# A nanobody against a loop and sheet of an mRNA interferase

The site on this bacterial mRNA interferase posed a mixed chemical problem. A loop rich in proline and glycine offered exposed backbone and small nonpolar surfaces, while the adjoining strands set aromatic rings beside charged arginines. A binder had to fit the shape of the loop and accommodate both kinds of side chain.

Target sequence: MKRGELWWASLPTPRGSEPGFRRPVVIVQSDMFTRSHIRTVIVAVVTTNVGLAEAPGNVMLTRGRNRLPKDSVINVSQVLTLDKSFLAGRVGHVSPRELAMLENGLRLVLAL

Starting nanobody (VHH) sequence: QLQLQESGPGLVKPSETLSLTCTVSGGSIKNYYDSWGWIRQPPGKGLEWIGHIYHGGFTHYNPSLENRVTISVDTSKNQFSLKLSSVTAADTAVYYCARGGFDDKTERRSVYRGQGTLVTVSS

Computed backbone of the complex, before any changes:
Amino acid sequence: MKRGELWWASLPTPRGSEPGFRRPVVIVQSDMFTRSHIRTVIVAVVTTNVGLAEAPGNVMLTRGRNRLPKDSVINVSQVLTLDKSFLAGRVGHVSPRELAMLENGLRLVLAL
Amino acid sequence: QLQLQESGPGLVKPSETLSLTCTVSGGSIKNYYDSWGWIRQPPGKGLEWIGHIYHGGFTHYNPSLENRVTISVDTSKNQFSLKLSSVTAADTAVYYCARGGFDDKTERRSVYRGQGTLVTVSS
């Protein structure tokens, strides 16, 4: 697991008695923290709501460069902390340009 | 309208393999976001998740059952299946197939279950 990687996050239901679902996420946590004994990873949500590409700081991902099934947007305003065990399949990784845009978007949304 | 129909034997002998098929109509099993799975309810007890599979073959199983469970997909028939090996009386339950759906545009979750089929493990 490395910063800028795209993964399927396989999430259980709240009660755990029903089939789960999955959604794509991008790792935004630094590699140093991810390689540590910390059990969690910080991710940003990836959505096919492509109208969100117009929001400041969000990053458009066109399918075909990675294994995403549809054109998608990294939503920098939707950041989650997940248990590492929820990452259930690597989709790919963002390009160096997309990573730079993602980092700038996170700085923007967090006022850093 | 999505419909899920369980099929398979209602009676299985101890130590044998329980085998069920779920036929999916009104939707495609090839959706990358949805999970296709099995739940059971033993008599007088709560629902127990057995496991699920995504398009592309990625599976998750309940750890208490994982050494006995196989879930598989036949995309040509729009079906998925359950095999549970080495059954005992404790595996007697109503078995449901189910879809864990996710609409990533609206971020809405849904669960669709079949009507269920009783499987009895008895001599």

All structures and binding effects here were computed, not measured, and may be mistaken. Residues are numbered sequentially along each chain, without an antibody numbering scheme. Each design was made from, and compared with, the best one so far, called the reference.

## Around the target's Pro19 and Gly20 loop

The Ser35Glu and Tyr54Met double mutant looked like a long step backward in predicted binding. In the starting binder, Ser35 of CDR1 hydrogen-bonded to the backbone of target Gly20. Tyr54 of CDR2 hydrogen-bonded to target Ser10 and the Phe21 backbone, and lay against Phe21 and Arg22. The mutant could not be placed reliably on the target. A charged glutamate may have been hard to fit beside the loop, but the effects of the two mutations could not be separated.

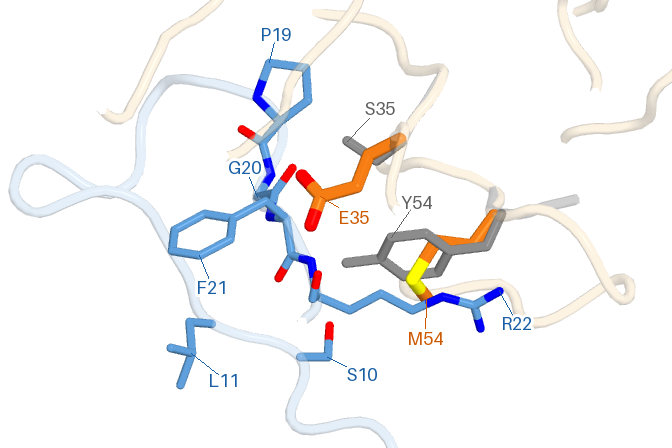
Ser35Glu and Tyr54Met are overlaid on the earlier pose, with old side chains gray, new ones orange and target residues, including Ser10, Gly20, Phe21 and Arg22, blue. In every panel, a dashed line is a polar contact in that particular model; the text follows the consensus of the predictions, so the two can differ.

When introduced into this binder, Lys105Val and Val111Thr severely impaired predicted binding. In CDR3, Lys105 had rested against target Asn49 and Val111 against target Glu18. One mutation shortened a side chain and removed its charge, and the other added a hydroxyl to a nonpolar contact. No dependable complex emerged, and neither could be blamed alone.

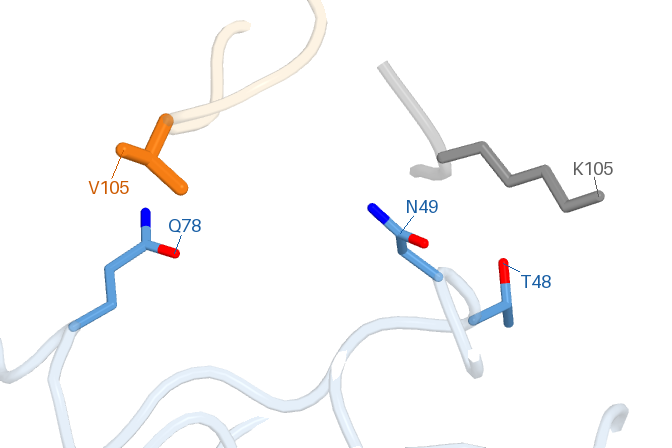
Lys105Val is overlaid on the earlier pose near target Thr48, Asn49 and Gln78.

With Ala98Gly, what we saw in the model was looser binding. The methyl group of binder Ala98 had touched the ring of target Pro19. The mutant's position was uncertain, but losing that small nonpolar contact, or making the base of CDR3 more flexible, could have accounted for the decline.

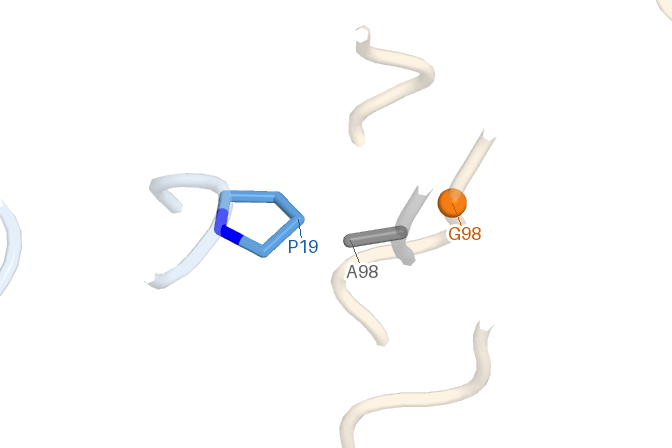
Ala98Gly is shown beside target Pro19.

The Ser35Tyr variant was predicted to be a far worse binder than the reference. The serine that bonded to the target's Gly20 backbone gave way to a large ring, and no convincing bound arrangement was found. Tyrosine also has a hydroxyl, but holds it much farther out, so bulk so close to the loop was a likely problem.

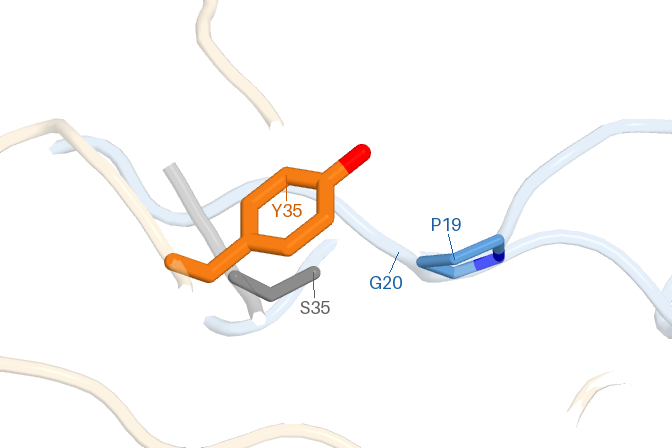
Ser35Tyr is shown with target Pro19 and Gly20.

Gly100Asn sharply weakened computed binding. Binder Gly100 had only grazed target Pro19 and Gly20, and the asparagine design had no trustworthy pose. A glycine with little contact can still matter, and this one may have left room for the loop or allowed a particular bend in CDR3.

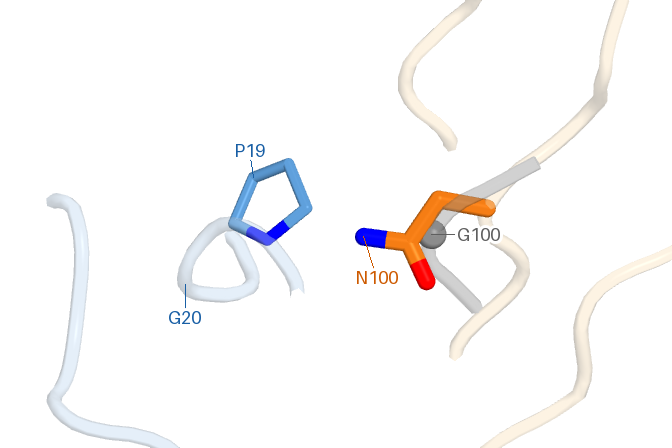
Gly100Asn is shown next to target Pro19 and Gly20.

With His52Leu and Phe102Tyr on the binder, predicted affinity fell far below the reference. His52 had leaned on target Pro19 and hydrogen-bonded to the Gly20 backbone, while binder Phe102 lay against target Phe21 and Arg23. A leucine side chain cannot make that bond, and tyrosine brings an extra hydroxyl to accommodate. Either could have hurt, and the modelled complex was too uncertain to say more.

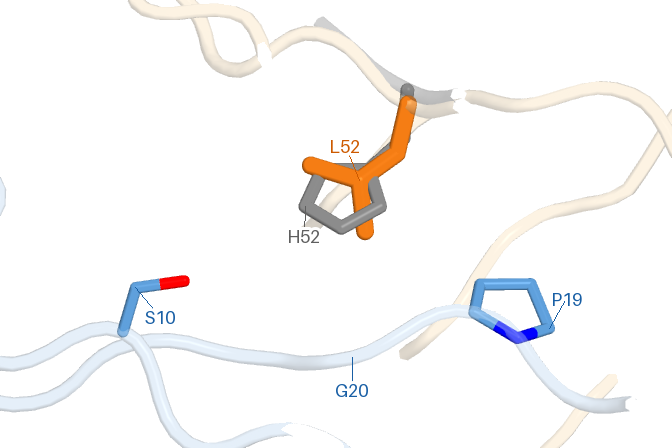
His52Leu is shown with target Ser10, Pro19 and Gly20.

## Along the target's Gly20 to Arg23 segment

Frankly, the Arg109Tyr mutant looked like a major setback in the prediction. Binder Arg109 had packed against target Phe21. Although tyrosine can in principle stack with phenylalanine, this design yielded no reliable placement. Its broad, rigid ring perhaps did not fit where a flexible chain had. The starting design remained the reference.

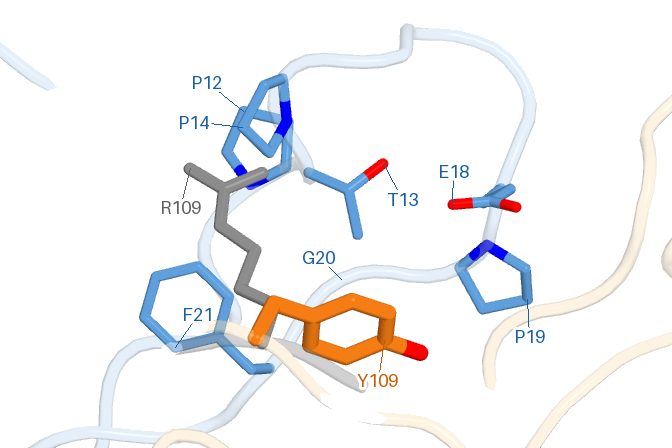
Arg109Tyr is shown among target residues including Thr13, Pro14, Glu18 and Phe21.

Once introduced, Ser35Val improved modelled binding and was carried forward. In place of serine's hydrogen bond to target Gly20, valine packed against target Pro19, Gly20, Phe21 and Arg22. Binder His60 also gained contact with target Phe86. Elsewhere, binder Tyr33 left target Pro69, binder His52 left target Pro19, and binder Tyr54 lost its bond to target Ser10. A compact nonpolar group apparently filled a space that serine underfilled and tyrosine overfilled.

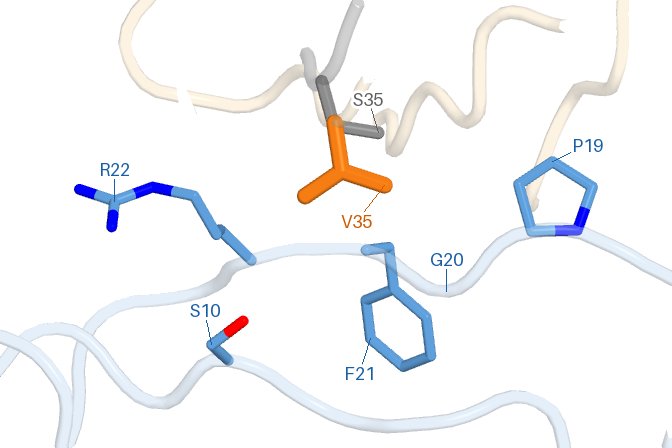
Ser35Val is shown with target Ser10 and Pro19 through Arg22.

When we added Gly100Leu to this new reference, the prediction was looser binding. Leucine reached target Pro19, as did binder Trp49, and binder Tyr33 picked up target Pro69 and Lys70. However, binder Val35 lost its packing on target Pro19 and Gly20, and binder Ala98 also came away from Pro19. The added side chain seemed to displace existing contacts, which agreed with the asparagine result in suggesting little spare room at position 100.

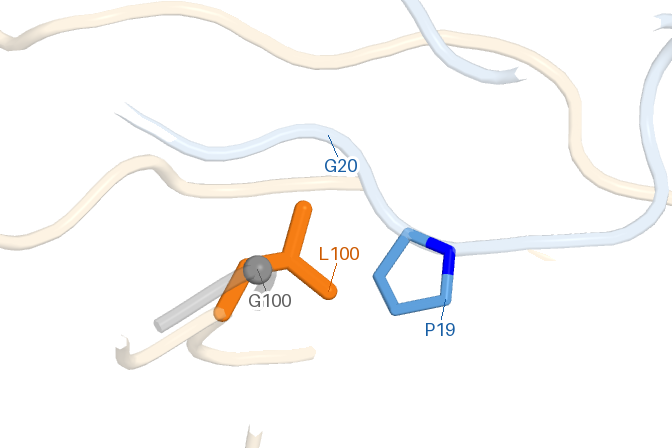
Gly100Leu is shown beside target Pro19 and Gly20.

The Glu107Arg variant looked like a worse binder than the reference in the model. Binder Glu107 had formed a salt bridge with target Arg23 and a hydrogen bond with target Gln78, whereas arginine found no lasting partner. Binder Asp104 also lost a backbone hydrogen bond with target Thr47 and its packing on Thr48, although binder Tyr33 gained target Thr48, Pro69 and Lys70. Reversing the charge probably turned an attraction to Arg23 into a repulsion.

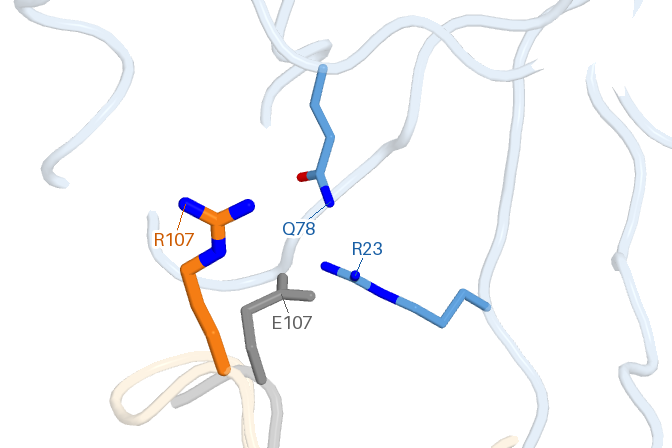
Glu107Arg is shown with target Arg23 and Gln78.

Arg109Pro improved predicted binding and joined Ser35Val in the reference. Arginine had by then been lying against target Pro14 and Phe21, and proline instead met Thr13 and Phe21. Binder Tyr33 gained target Thr48, Pro69 and Lys70, while the binder's Val35, His60 and Asp104 lost contacts with target Pro19, Phe86 and Thr47, respectively. The same Tyr33 gains had accompanied Glu107Arg, so they were no guarantee of improvement. Proline's small ring may have fitted where tyrosine's did not, and may also have stiffened CDR3.

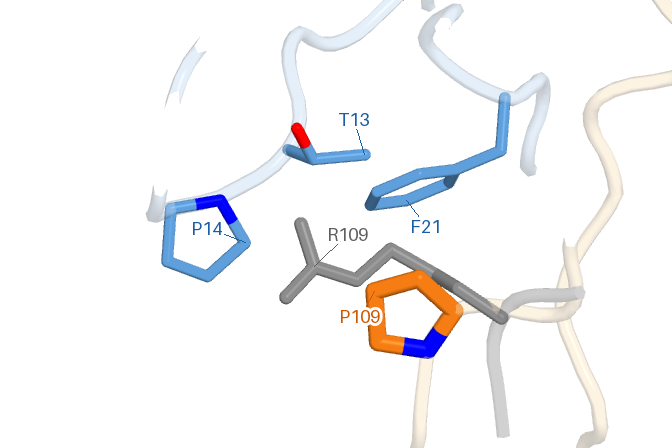
Arg109Pro is shown with target Thr13, Pro14 and Phe21.

## CDR1 and the target surface from Trp8 to Pro19

The Tyr33Trp and Gly37Leu mutant looked like a large step backward in computed binding. Binder Tyr33 had been nestled among target Trp8, Pro24, Thr48, Pro69 and Lys70, while binder Gly37 just brushed target Pro19. Both mutations added bulk, so crowding was plausible, but with no credible pose it could not be traced to either site.

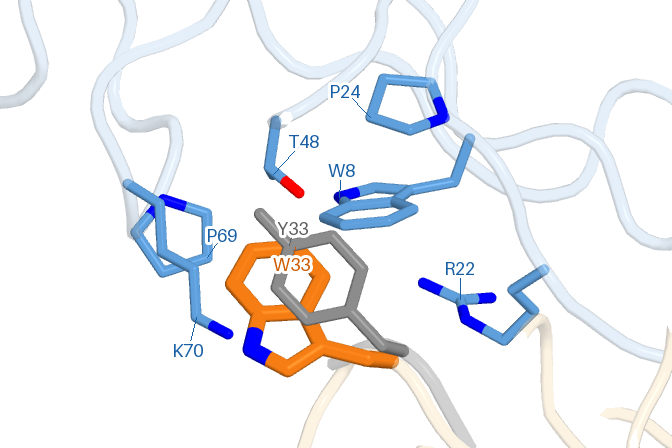
Tyr33Trp is overlaid on the earlier pose among target Trp8, Arg22, Pro24, Thr48, Pro69 and Lys70.

Introduced together, Gly37Pro and Glu107Gln greatly impaired predicted binding. Glutamine kept the hydrogen bond to target Gln78 but lacked the salt bridge to Arg23. Proline pressed on target Pro19, which glycine had scarcely reached. Meanwhile binder His52 shifted its packing from target Pro19 to Gly20, binder Val35 lost target Gly20, and binder Val111 lost target Glu18. Both the missing charge and the disturbed fit around the loop could have contributed.

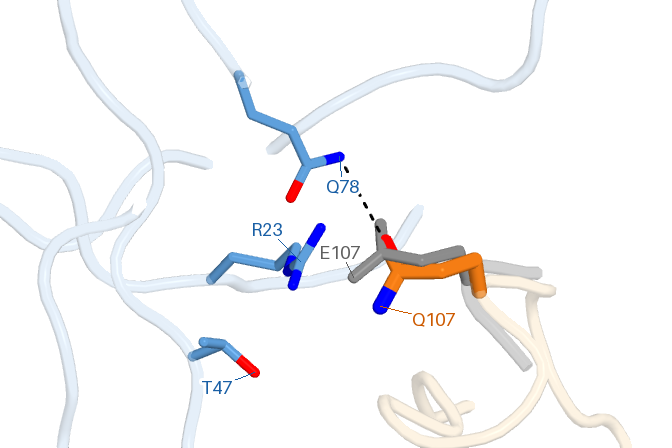
Glu107Gln is shown with target Arg23, Thr47 and Gln78.

When we restored the original serine with Val35Ser, the model showed looser binding. Packing against target Gly20 and Arg22 gave way to the hydrogen bond with the Gly20 backbone. Binder Tyr33 gained a backbone-to-backbone bond with target Arg22, and binder Tyr54 gained a hydrogen bond and packing with target Phe21, but binder Phe58 left target Ala88. Valine was thus favored in a second background, and it stayed. The added hydrogen bonds may have done little more than replace bonds to water.

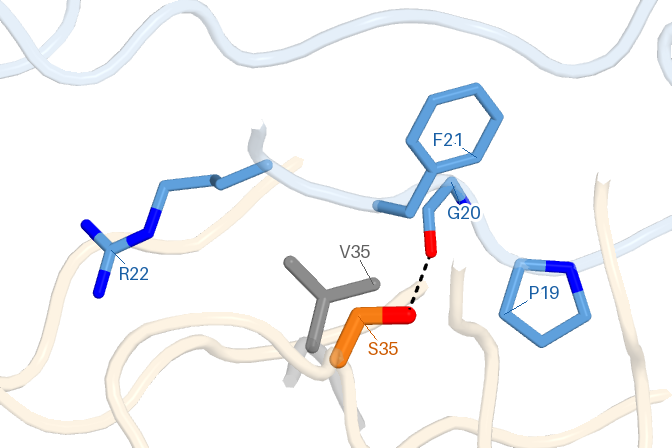
Val35Ser is shown with target Pro19 through Arg22.

## The flanks near target Pro69 and Phe86

With Tyr32Asp and His60Arg on the binder, predicted affinity rose above the reference, and both were kept. Aspartate preserved tyrosine's contacts with target Trp8 and Pro69 and the backbone hydrogen bond to Arg22. Histidine had only skimmed target Ser10, whereas arginine lay against target Phe86. Binder His52 lost its packing on target Pro19. Arginine often pairs well with aromatic rings, which offered one explanation, but neither mutation was tried alone.

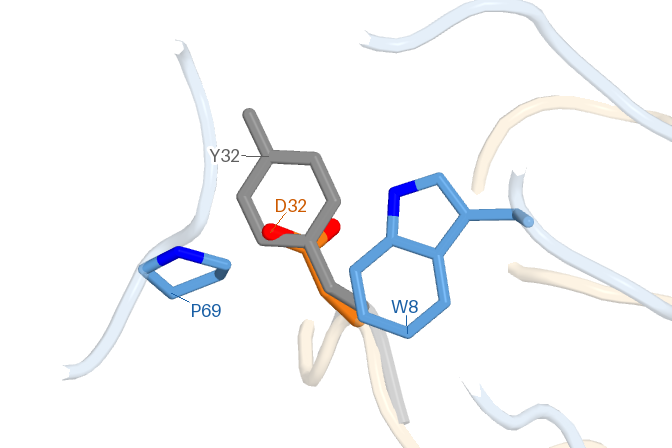
Tyr32Asp is shown with target Trp8 and Pro69.

The Phe58Arg variant looked neither better nor worse than the reference in predicted binding, and was not kept. Phenylalanine had touched target Ser10 and Ala88, and arginine stayed on Ala88 and hydrogen-bonded to its backbone. Binder Arg60 traded its packing on target Phe86 for a bond to the Ser85 backbone, and binder His52 regained target Pro19. This flank seemed to accept alternative contacts of similar worth.

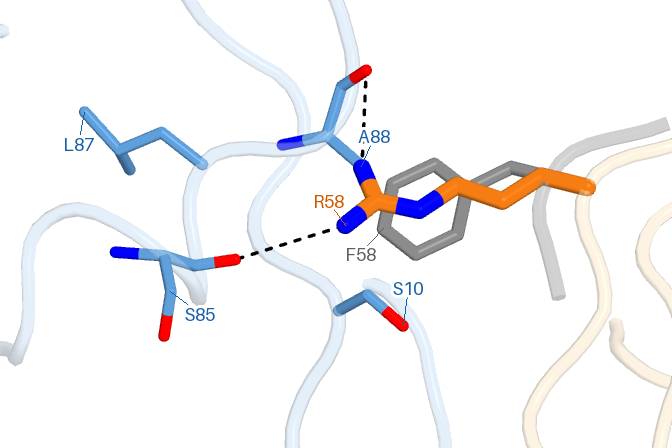
Phe58Arg is shown with target Ser10, Ser85, Leu87 and Ala88.

Asp32Phe with Tyr33Asn greatly weakened modelled binding. Phenylalanine kept aspartate's contacts and spread onto target Pro24, Thr48 and Lys70, taking over the patch that binder Tyr33 had covered. Asparagine made only a backbone-to-backbone hydrogen bond with target Arg22. Farther away, binder Trp49 lost target Glu18 and binder Pro109 lost target Thr13. Reaching the patch from the neighboring position may have shifted the whole binder, although the two mutations were not separated.

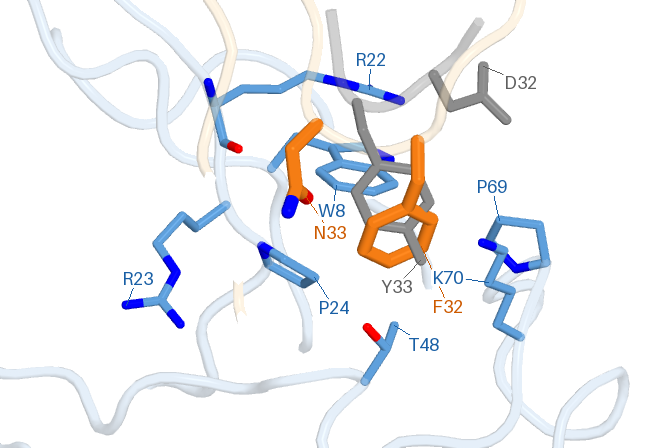
Asp32Phe and Tyr33Asn are shown with target residues including Trp8, Arg22, Pro24, Thr48, Pro69 and Lys70.

## The interface as a whole

The best design carried Tyr32Asp, Ser35Val, His60Arg and Arg109Pro. It was predicted to bind far better than the start, and its interface was modelled with confidence.

Best design sequence: QLQLQESGPGLVKPSETLSLTCTVSGGSIKNDYDVWGWIRQPPGKGLEWIGHIYHGGFTRYNPSLENRVTISVDTSKNQFSLKLSSVTAADTAVYYCARGGFDDKTERPSVYRGQGTLVTVSS

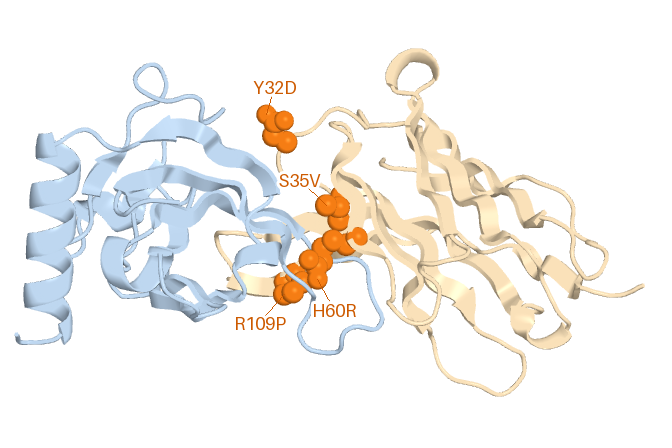
The whole complex is shown with the target pale blue, the binder pale orange and the side chains that differ from the start as orange spheres.

The predictions favored a close fit around the target's Pro19 and Gly20 loop. On the binder, that meant a compact nonpolar valine at 35, alanine's methyl at 98 and glycine at 100, with Ile39, Trp49 and His52 also meeting the loop. Tyrosine at 35 and both larger residues tried at 100 fared poorly. So did replacements of binder Gly37 and His52, though only paired mutations tested them.

In CDR3, the models favored an acidic side chain at 107 facing target Arg23, which also formed a salt bridge with binder Asp104 in the best design. Beside target Phe21, where binder Phe102 also packed, position 109 did best with proline, less well with arginine and worst with tyrosine.

On the weaker evidence of paired mutations, the predictions supported keeping binder Tyr33 on the patch around target Trp8, Pro24 and Pro69, with aspartate at binder position 32 and arginine at 60. Binder position 58 accepted either phenylalanine or arginine. The main things the predictions argued against were crowding the target loop, reversing the charge opposite target Arg23, and trading snug packing at binder position 35 for a hydrogen bond.